Scientist: The target is thioredoxin-like protein 1: MSFVKIINDDSHFQAEMATAGSKLVVVDFTASWCGPCQRIAPVFDTLSTKYPKALFLKVDVDKCQETAASQGVSAMPTFIFFKSKTKIDKVRGADPVTLESKIKQYYGNDDGDVCDVAGHMDLSSFIVKTQCECFNESDQHPFANTQNTSGSYLESDCDEQLIMSVSFSQLVKIHSIKIRAPQEKGPRNIKLFTNQSTTLDFDRAESGTAVQELELTPNDLDGRPINLRFVKFQNVHNIQLFVKDNQTGSETTVIEYLGFIGSPVCTVNMGDFKRIGGKMGEGHESFHSR

The starting minibinder is: SEEEREKYLAIREELQRILRRYPFELELIVEEYEEQLEEMKRKKGKPSEKELRALYKEYMEVYEEQVEQYLEVLKMYFYVERQLEELQ

Here is the predicted structure of the unmutated complex.
């Protein structure tokens, strides 16, 4: 006596959402290893028969991993409410009273909420300034001047080219860079390299295969984010920028500010939890066993 | 113990912060893939099947790795929640 649809995989979920129309959709994110999930399952089954105009879906996070991740499931069980493919609410945990209260609220309601979660930050606090290097910086206008907003600047010395090596205190993901520079002396063509064991010299930077190459316009030099190919910058402890030339062919290149937007790579591991008060099973059966 | 409880509370807060980043980062990966696909079509008109598979593989490998990490963090969060319930 249940109208709950069992979702077999991520494409099945997408298909059900595509055909749901304007119906209220209630999704139970569950797992076989979750005790509270199993205890509330009969309540969810009963609710599906009580509210027959709503669509009730059961999604196992181990079988529908992409769906669970993309919806930001952070507790088990989690019930997410949709109308017209838009997430309008959620209930965390096995709370049958709150679950039904929310169903009643939306069963005849067209309103929806949008969850906005900021994921990225300025990475300046992760920069290890003593491990940064810069080749061809002038003595009076060194690389350190790019790390503040005080009106100081970096200027190249012998010619227009620079190599800037930036090291982070932990692995980071880099989404975008920010460059503020004068429109006439600002950098133009830049090669980006990651995780080099030493700072490249100019010959190796010129001949080497970059992770990404950028051609900057004057509009890119006002400090606005310049997007990188995010998938190529997922585990960065060091990034090197080879500035090949500048906007106008000036004898030197000037950079007033260099910044990075992204996020730290997660470093939490089960060893930290074992020390606090619990053990993983032998061979770490809880999540990495096999 | 009270010291043990305080450690679990701090870890829970960090895990919650980490978990909130995954939906955003996964969306960025999908959007970037779509942008790169459109750029490839614009520049070449009819990309080869090999080029299309290579682009998809590059993005899918990162996407799948992020989903696996998300699930591991989610399991850690659930473990910590259980420990906190037992310590009350």
């Amino acid at each position: 006596m249940s109208f709950v649809k069992i979702i077999n995989d991520d494409s099945h979920f997408q298909a059900e959402m595509a055909t749901a129309g304007s119906k209220l959709v209630v999704v139970d994110f569950t797992a076989s290893w979750c005790g509270p999930c199993q205890r509330i399952a009969p309540v969810f089954d009963t609710l599906s028969t009580k509210y027959p105009k709503a669509l009730f879906l059961k999604v196992d996070v181990d079988k529908c991993q992409e769906t669970a991740a993309s919806q930001g499931v952070s507790a088990m069980p989690t019930f997410i409410f949709f109308k017209s493919k838009t997430k309008i609410d959620k209930v965390r945990g096995a709370d049958p009273v709150t679950l039904e209260s929310k169903i009643k609220q939306y069963y005849g309601n067209d309103d929806g909420d949008v969850c906005d979660v900021a994921g990225h930050m300025d990475l300046s606090s992760f920069i290890v300034k003593t491990q940064c290097e810069c080749f061809n910086e002038s003595d009076q206008h060194p690389f350190a001047n790019t790390q503040n907003t005080s009106g100081s600047y970096l200027e190249s010395d012998c010619d227009e080219q620079l190599i800037m090596s930036v090291s982070f205190s932990q692995l980071v993901k880099i989404h975008s860079i920010k460059i503020r520079a004068p429109q006439e002396k600002g950098p133009r063509n830049i090669k980006l390299f990651t995780n080099q064991s030493t700072t490249l010299d100019f010959d190796r930077a010129e001949s080497g295969t970059a992770v990404q190459e950028l051609e900057l316009t004057p509009n890119d030099l006002d400090g606005r984010p310049i997007n990188l190919r995010f998938v190529k910058f997922q585990n960065v402890h060091n990034i090197q920028l080879f500035v090949k030339d500048n906007q106008t062919g000036s004898e030197t290149t000037v950079i007033e500010y260099l910044g990075f937007i992204g996020s730290p790579v997660c470093t939490v591991n089960m060893g930290d939890f074992k020390r606090i008060g619990g053990k993983m099973g032998e061979g770490h059966e809880s999540f990495h066993s096999r | 113990s009270e010291e043990e409880r305080e450690k679990y509370l701090a870890i829970r807060e960090e895990l919650q912060r980490i978990l909130r980043r995954y939906p955003f980062e996964l969306e960025l990966i999908v959007e970037e893939y779509e942008e790169q696909l459109e750029e490839m079509k614009r520049k070449k008109g009819k990309p080869s099947e090999k080029e299309l598979r290579a682009l998809y593989k590059e993005y899918m490998e990162v996407y799948e790795e992020q989903v696996e990490q998300y699930l591991e963090v989610l399991k850690m969060y659930f473990y910590v929640e259980r420990q906190l319930e037992e310590l009350q």

Colleague: Every structure and binding change here is a computational prediction, not a measurement.

Scientist: True or false: the binder edits Y77F and Y79L strengthen binding.

Colleague: False; predicted binding gets weaker. Position 77 makes no lasting contact either way, but Y79 rests against target F273, and the shorter leucine doesn't. The binder's Y8 and I11 also lose target I276. Giving up an aromatic partner for F273 may be the cost.

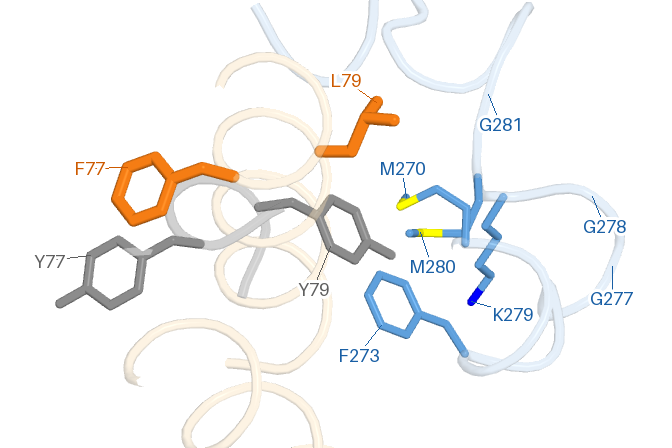
Binder edits Y79L and Y77F near target M270 and F273, with old side chains gray, new ones orange and target residues blue. The close-ups each come from a single predicted structure, whose polar contacts are dashed; only those that persist from model to model count as bonds in the text.

Scientist: Do E14F, L15V and E32D improve recognition of the target?

Colleague: No, predicted recognition worsens. F14 finds target C266, F287 and S289, while V15 loses a faint touch on target F273. Binder E32 lies against target R229 and F230 and hydrogen-bonds to the F230 backbone; aspartate, one carbon shorter, keeps only R229.

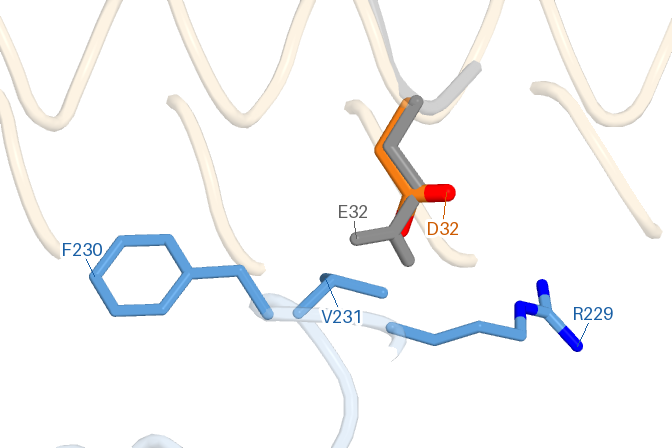
E32D beside target R229, F230 and V231, with the old binder overlaid on the new pose.

Scientist: Suppose we introduce I11L and P23Q. What happens to binding?

Colleague: It is predicted to improve, making this mutant the incumbent. The contacts don't explain why: L11 keeps target F273 but drops I276, and position 23 stays off the target. Replacing proline may steady the first helix, though neither edit is tested alone.

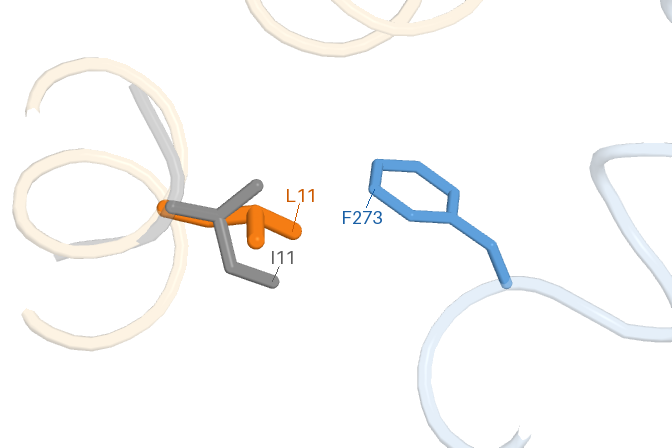
I11L beside target F273, with the old binder overlaid.

Scientist: Does the R20K, E32M, L74A mutant retain less affinity than the incumbent?

Colleague: Yes, far less is predicted. Only position 32 contacts the target. Methionine lies against target H175 and F230, but leaves R229 and lacks the carboxylate that bonds to the F230 backbone. Binder E25 also loses its hydrogen bond to target H120. New bonds elsewhere apparently don't compensate.

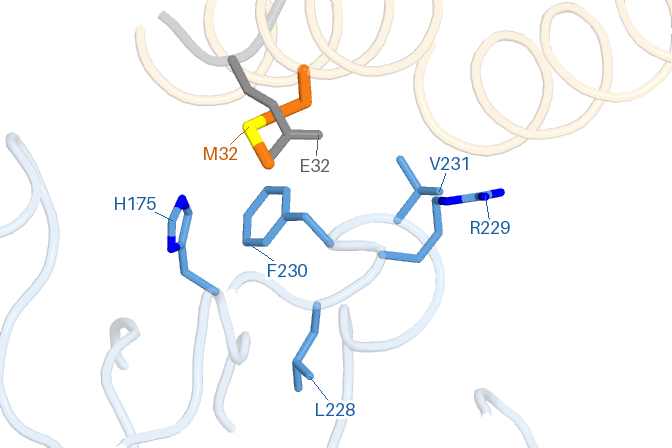
E32M among target H175, R229 and F230.

Scientist: Do F24M and Q66Y cost us anything?

Colleague: Yes, predicted binding drops. M24 trades target V117 for G119 and H120, and Y66 keeps the hydrogen bond to target K173 while adding one to Q234. But the binder moves, separating its L28 from target F230 and its Y79 from F273. Those hydrophobic losses may outweigh the local gains.

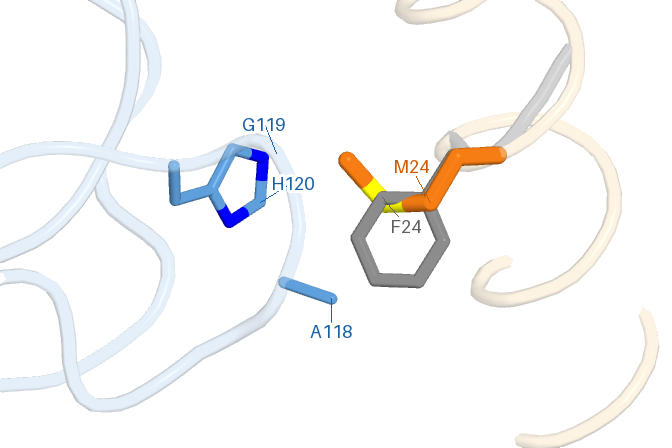
F24M near target A118, G119 and H120, with the old binder overlaid.

Scientist: Classify the effect of R12W, E72F and L74Y: increased, decreased or unchanged binding?

Colleague: About unchanged, in the prediction, so the incumbent stays. None of these positions engages the target before or after, so the new rings presumably have nothing to bury against. Binder Y79 slips off target F273, so that loss alone need not be costly.

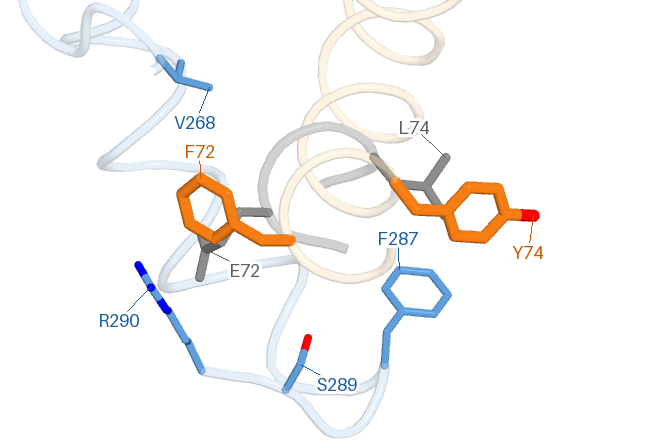
E72F and L74Y with target V268, F287, S289 and R290.

Scientist: True or false: F24P, I29M and E58L strengthen binding.

Colleague: False; modelled binding weakens. M29 preserves contact with target F230 and V231. L58 touches V231 but cannot make glutamate's salt bridges to target R229 and K232. P24 moves from target V117 to A118 and may distort the helix, as neighbouring binder E25 loses its bond to target H120.

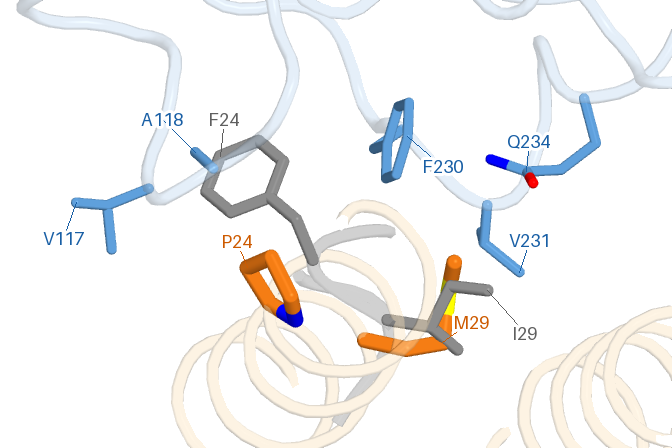
F24P and I29M near target V117, A118, F230 and V231, with the old binder overlaid.

Scientist: Do L15F and E32D improve recognition?

Colleague: No, computed recognition worsens. Position 15 stays clear of the target. D32 only grazes target R229, F230 and V231, and the backbone hydrogen bond disappears. Seeing this again with a different companion edit suggests that glutamate's reach matters as well as its charge.

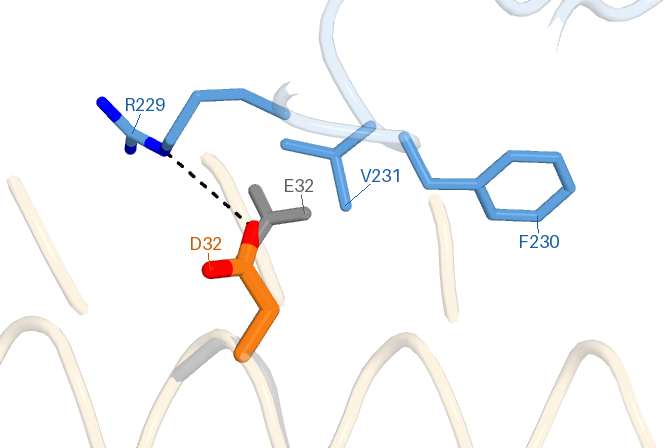
E32D near target R229, F230 and V231, with the old binder overlaid.

Scientist: Suppose we make R21Q, E25D and V73Q. What then?

Colleague: Predicted binding improves, and this becomes the incumbent. Q21 hydrogen-bonds to the backbone of target G119, where arginine only leans on G119 and S263. D25 gives up target S263 but keeps the H120 bond, K173 salt bridge and F230 contact. On the second helix, Q73 meets target T267 and bonds to the V268 backbone, which valine's side chain cannot do. The added backbone bonds plausibly help.

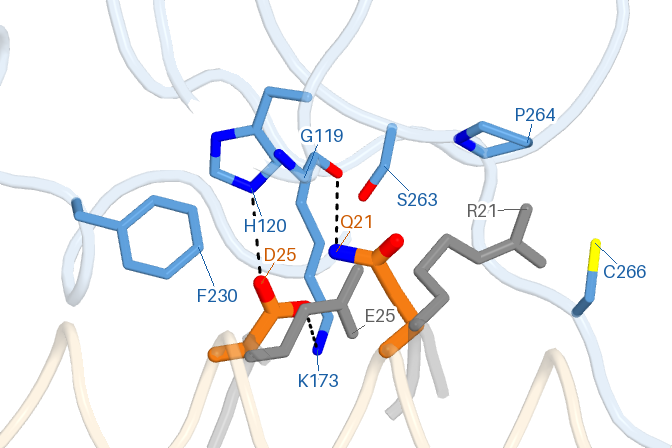
E25D and R21Q near target G119, H120, K173, F230 and S263.

Scientist: Does the E4L, Q21R mutant retain less affinity?

Colleague: No, about the same is predicted, and we keep the incumbent. Leucine touches target I276 just as glutamate does. Arginine now makes the bond to the target's G119 backbone too, so the previous gain probably doesn't depend on glutamine at 21.

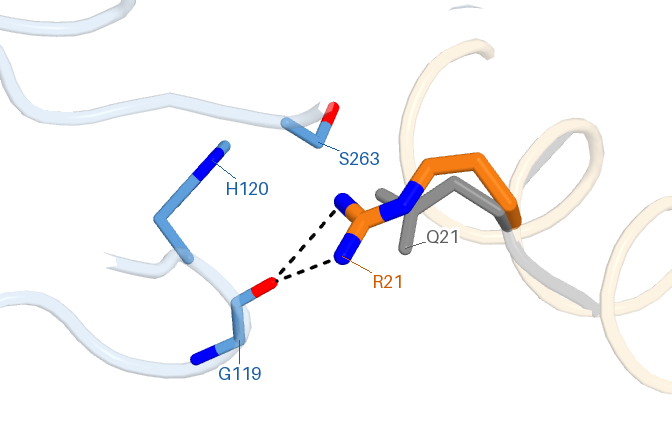
Q21R near target G119, H120 and S263, with the old binder overlaid.

Scientist: Do K7R, L11E and E14L cost us anything?

Colleague: No real cost; predicted binding holds, without displacing the incumbent. R7 adds a hydrogen bond to the backbone of target I276. E11 keeps target F273 and swaps V268 for I276, while L14 maintains contact with V268. The flanking edits might offset placing a charge against this hydrophobic patch.

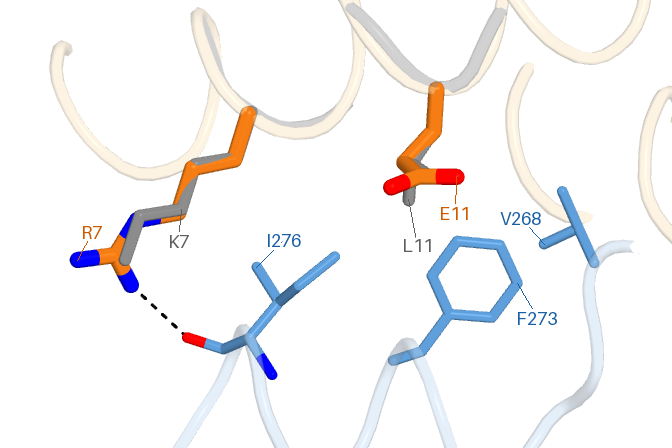
L11E and K7R near target V268, F273 and I276, with the old binder overlaid.

Scientist: How would you classify E4Q, L11M and Q73E?

Colleague: Decreased, by prediction. Q4 only skims target I276, while M11 preserves contact with target V268 and F273. E73 still meets target T267 but loses the V268 backbone bond. Glutamine's amide can donate a hydrogen bond and a charged glutamate cannot, which may explain the drop.

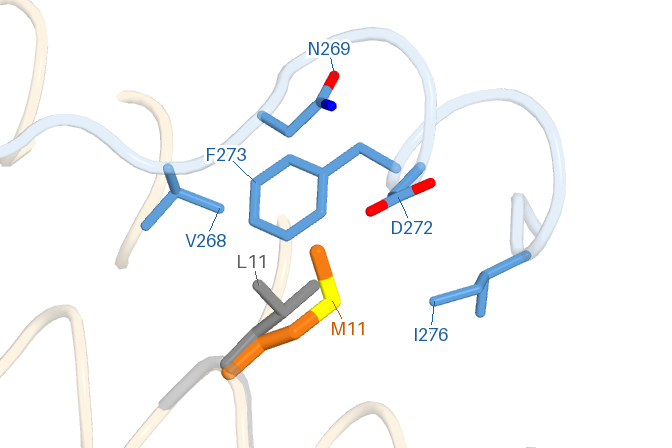
L11M near target V268, F273 and I276, with the old binder overlaid.

Scientist: True or false: L11H, E32V and Q36F strengthen binding.

Colleague: False; predicted binding is much weaker. H11 keeps target F273 but loses V268. V32 touches target F230 without the backbone bond or the R229 contact. F36 lies against target L228 and R229, but binder Y59 stops hydrogen-bonding to R229. Hydrophobic contact seems a poor substitute for polar partners at this loop.

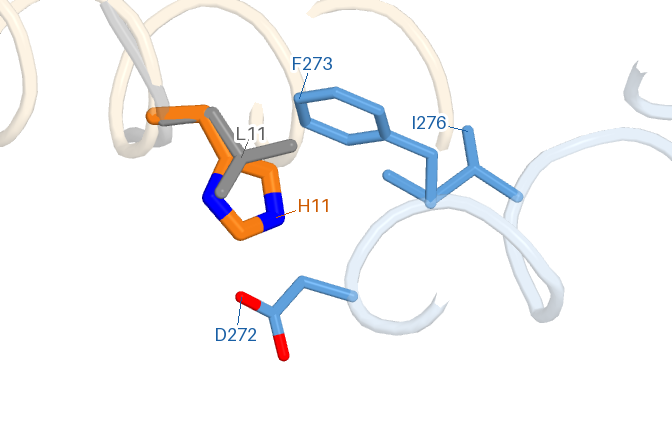
L11H near target D272, F273 and I276, with the old binder overlaid.

Scientist: Do E58Q, Y59V and R82Q improve recognition?

Colleague: No, predicted recognition worsens. Neutral Q58 forfeits the salt bridges to target R229 and K232. V59 loses tyrosine's hydrogen bond to R229 and its contact with target V231. Q82 drops a bond to the backbone of target R290. Any of these could contribute.

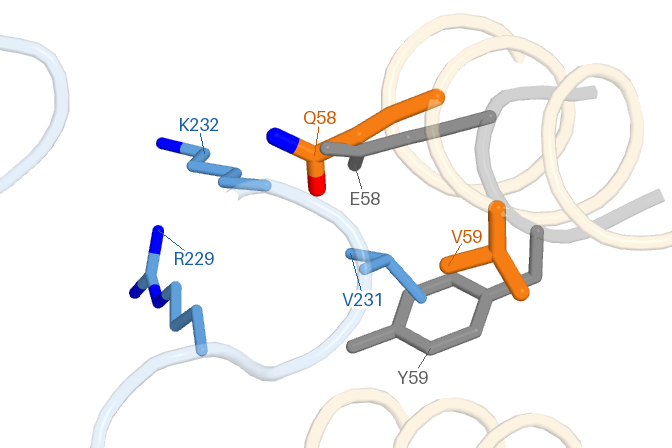
E58Q and Y59V near target R229, V231 and K232.

Scientist: Suppose we try F24M, E32D and Q73M. What happens?

Colleague: Binding is expected to weaken greatly. M24 keeps target A118 but leaves G119 and H120. D32 retains the bond to target F230's backbone this time, yet no longer nestles against R229 and F230. M73 hardly reaches target T267 and V268 and loses its hydrogen bond. Loosening several sites at once may explain the large fall.

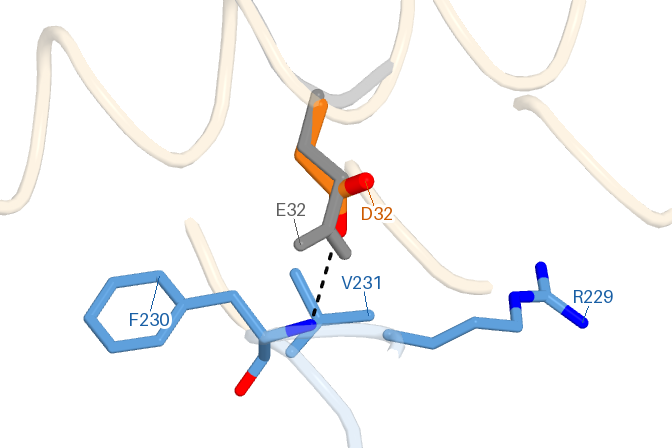
E32D beside target R229, F230 and V231, with the old binder overlaid.

Scientist: Does the E14K, F24I, V80A mutant retain less affinity?

Colleague: No, it is predicted to hold more, and becomes the incumbent. K14 still touches target V268, A80 still touches F273, and I24 only brushes A118 and G119, so the edited positions offer no clear explanation. However, binder Y8 gains target F273 and L11 gains D272. The smaller alanine might let the binder settle closer there.

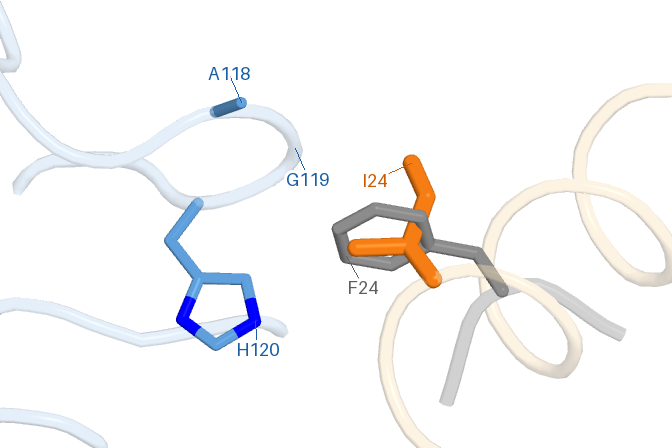
F24I near target A118, G119 and H120.

Scientist: Which design is best overall?

Colleague: That last mutant, whose confidently modelled interface is predicted to bind far better than the start. It carries I11L, E14K, R21Q, P23Q, F24I, E25D, V73Q and V80A: SEEEREKYLALREKLQRILRQYQIDLELIVEEYEEQLEEMKRKKGKPSEKELRALYKEYMEVYEEQVEQYLEQLKMYFYAERQLEELQ

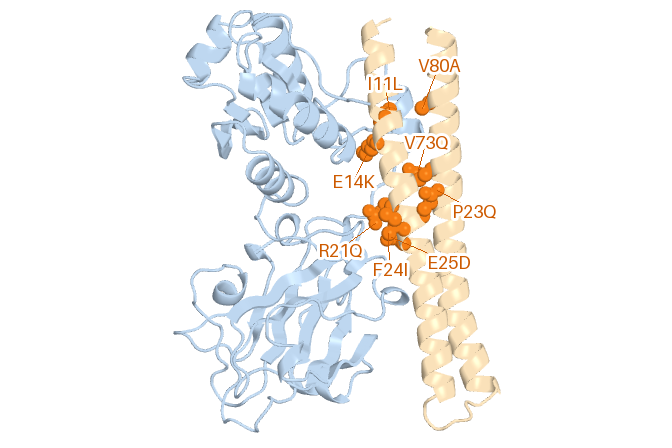
The final complex, with the target pale blue, the binder pale orange and side chains changed from the start as orange spheres.

Scientist: What does this target want from a binder?

Colleague: The predictions favor hydrophobic cover for target F273 and its neighbours, from binder Y8, L11, M76, Y79 and a small residue at 80. Binder L28, I29, Y59 and V62 similarly cover target F230 and V231.

Around those patches they favor well-placed polar groups on the binder: glutamate at 32 for target R229 and the F230 backbone, an acid at 58 for K232, aspartate at 25 for H120 and K173, and hydrogen-bond donors at 21 and 73 for the G119 and V268 backbones.

Above all, they argue against replacing binder E32, since every mutant that does so fares worse. Removing the charge at 58, replacing Q73, and putting methionine or proline at 24 also look unfavorable, while aromatics away from the interface bring no evident gain. Because the edits come in groups, each preference remains an inference.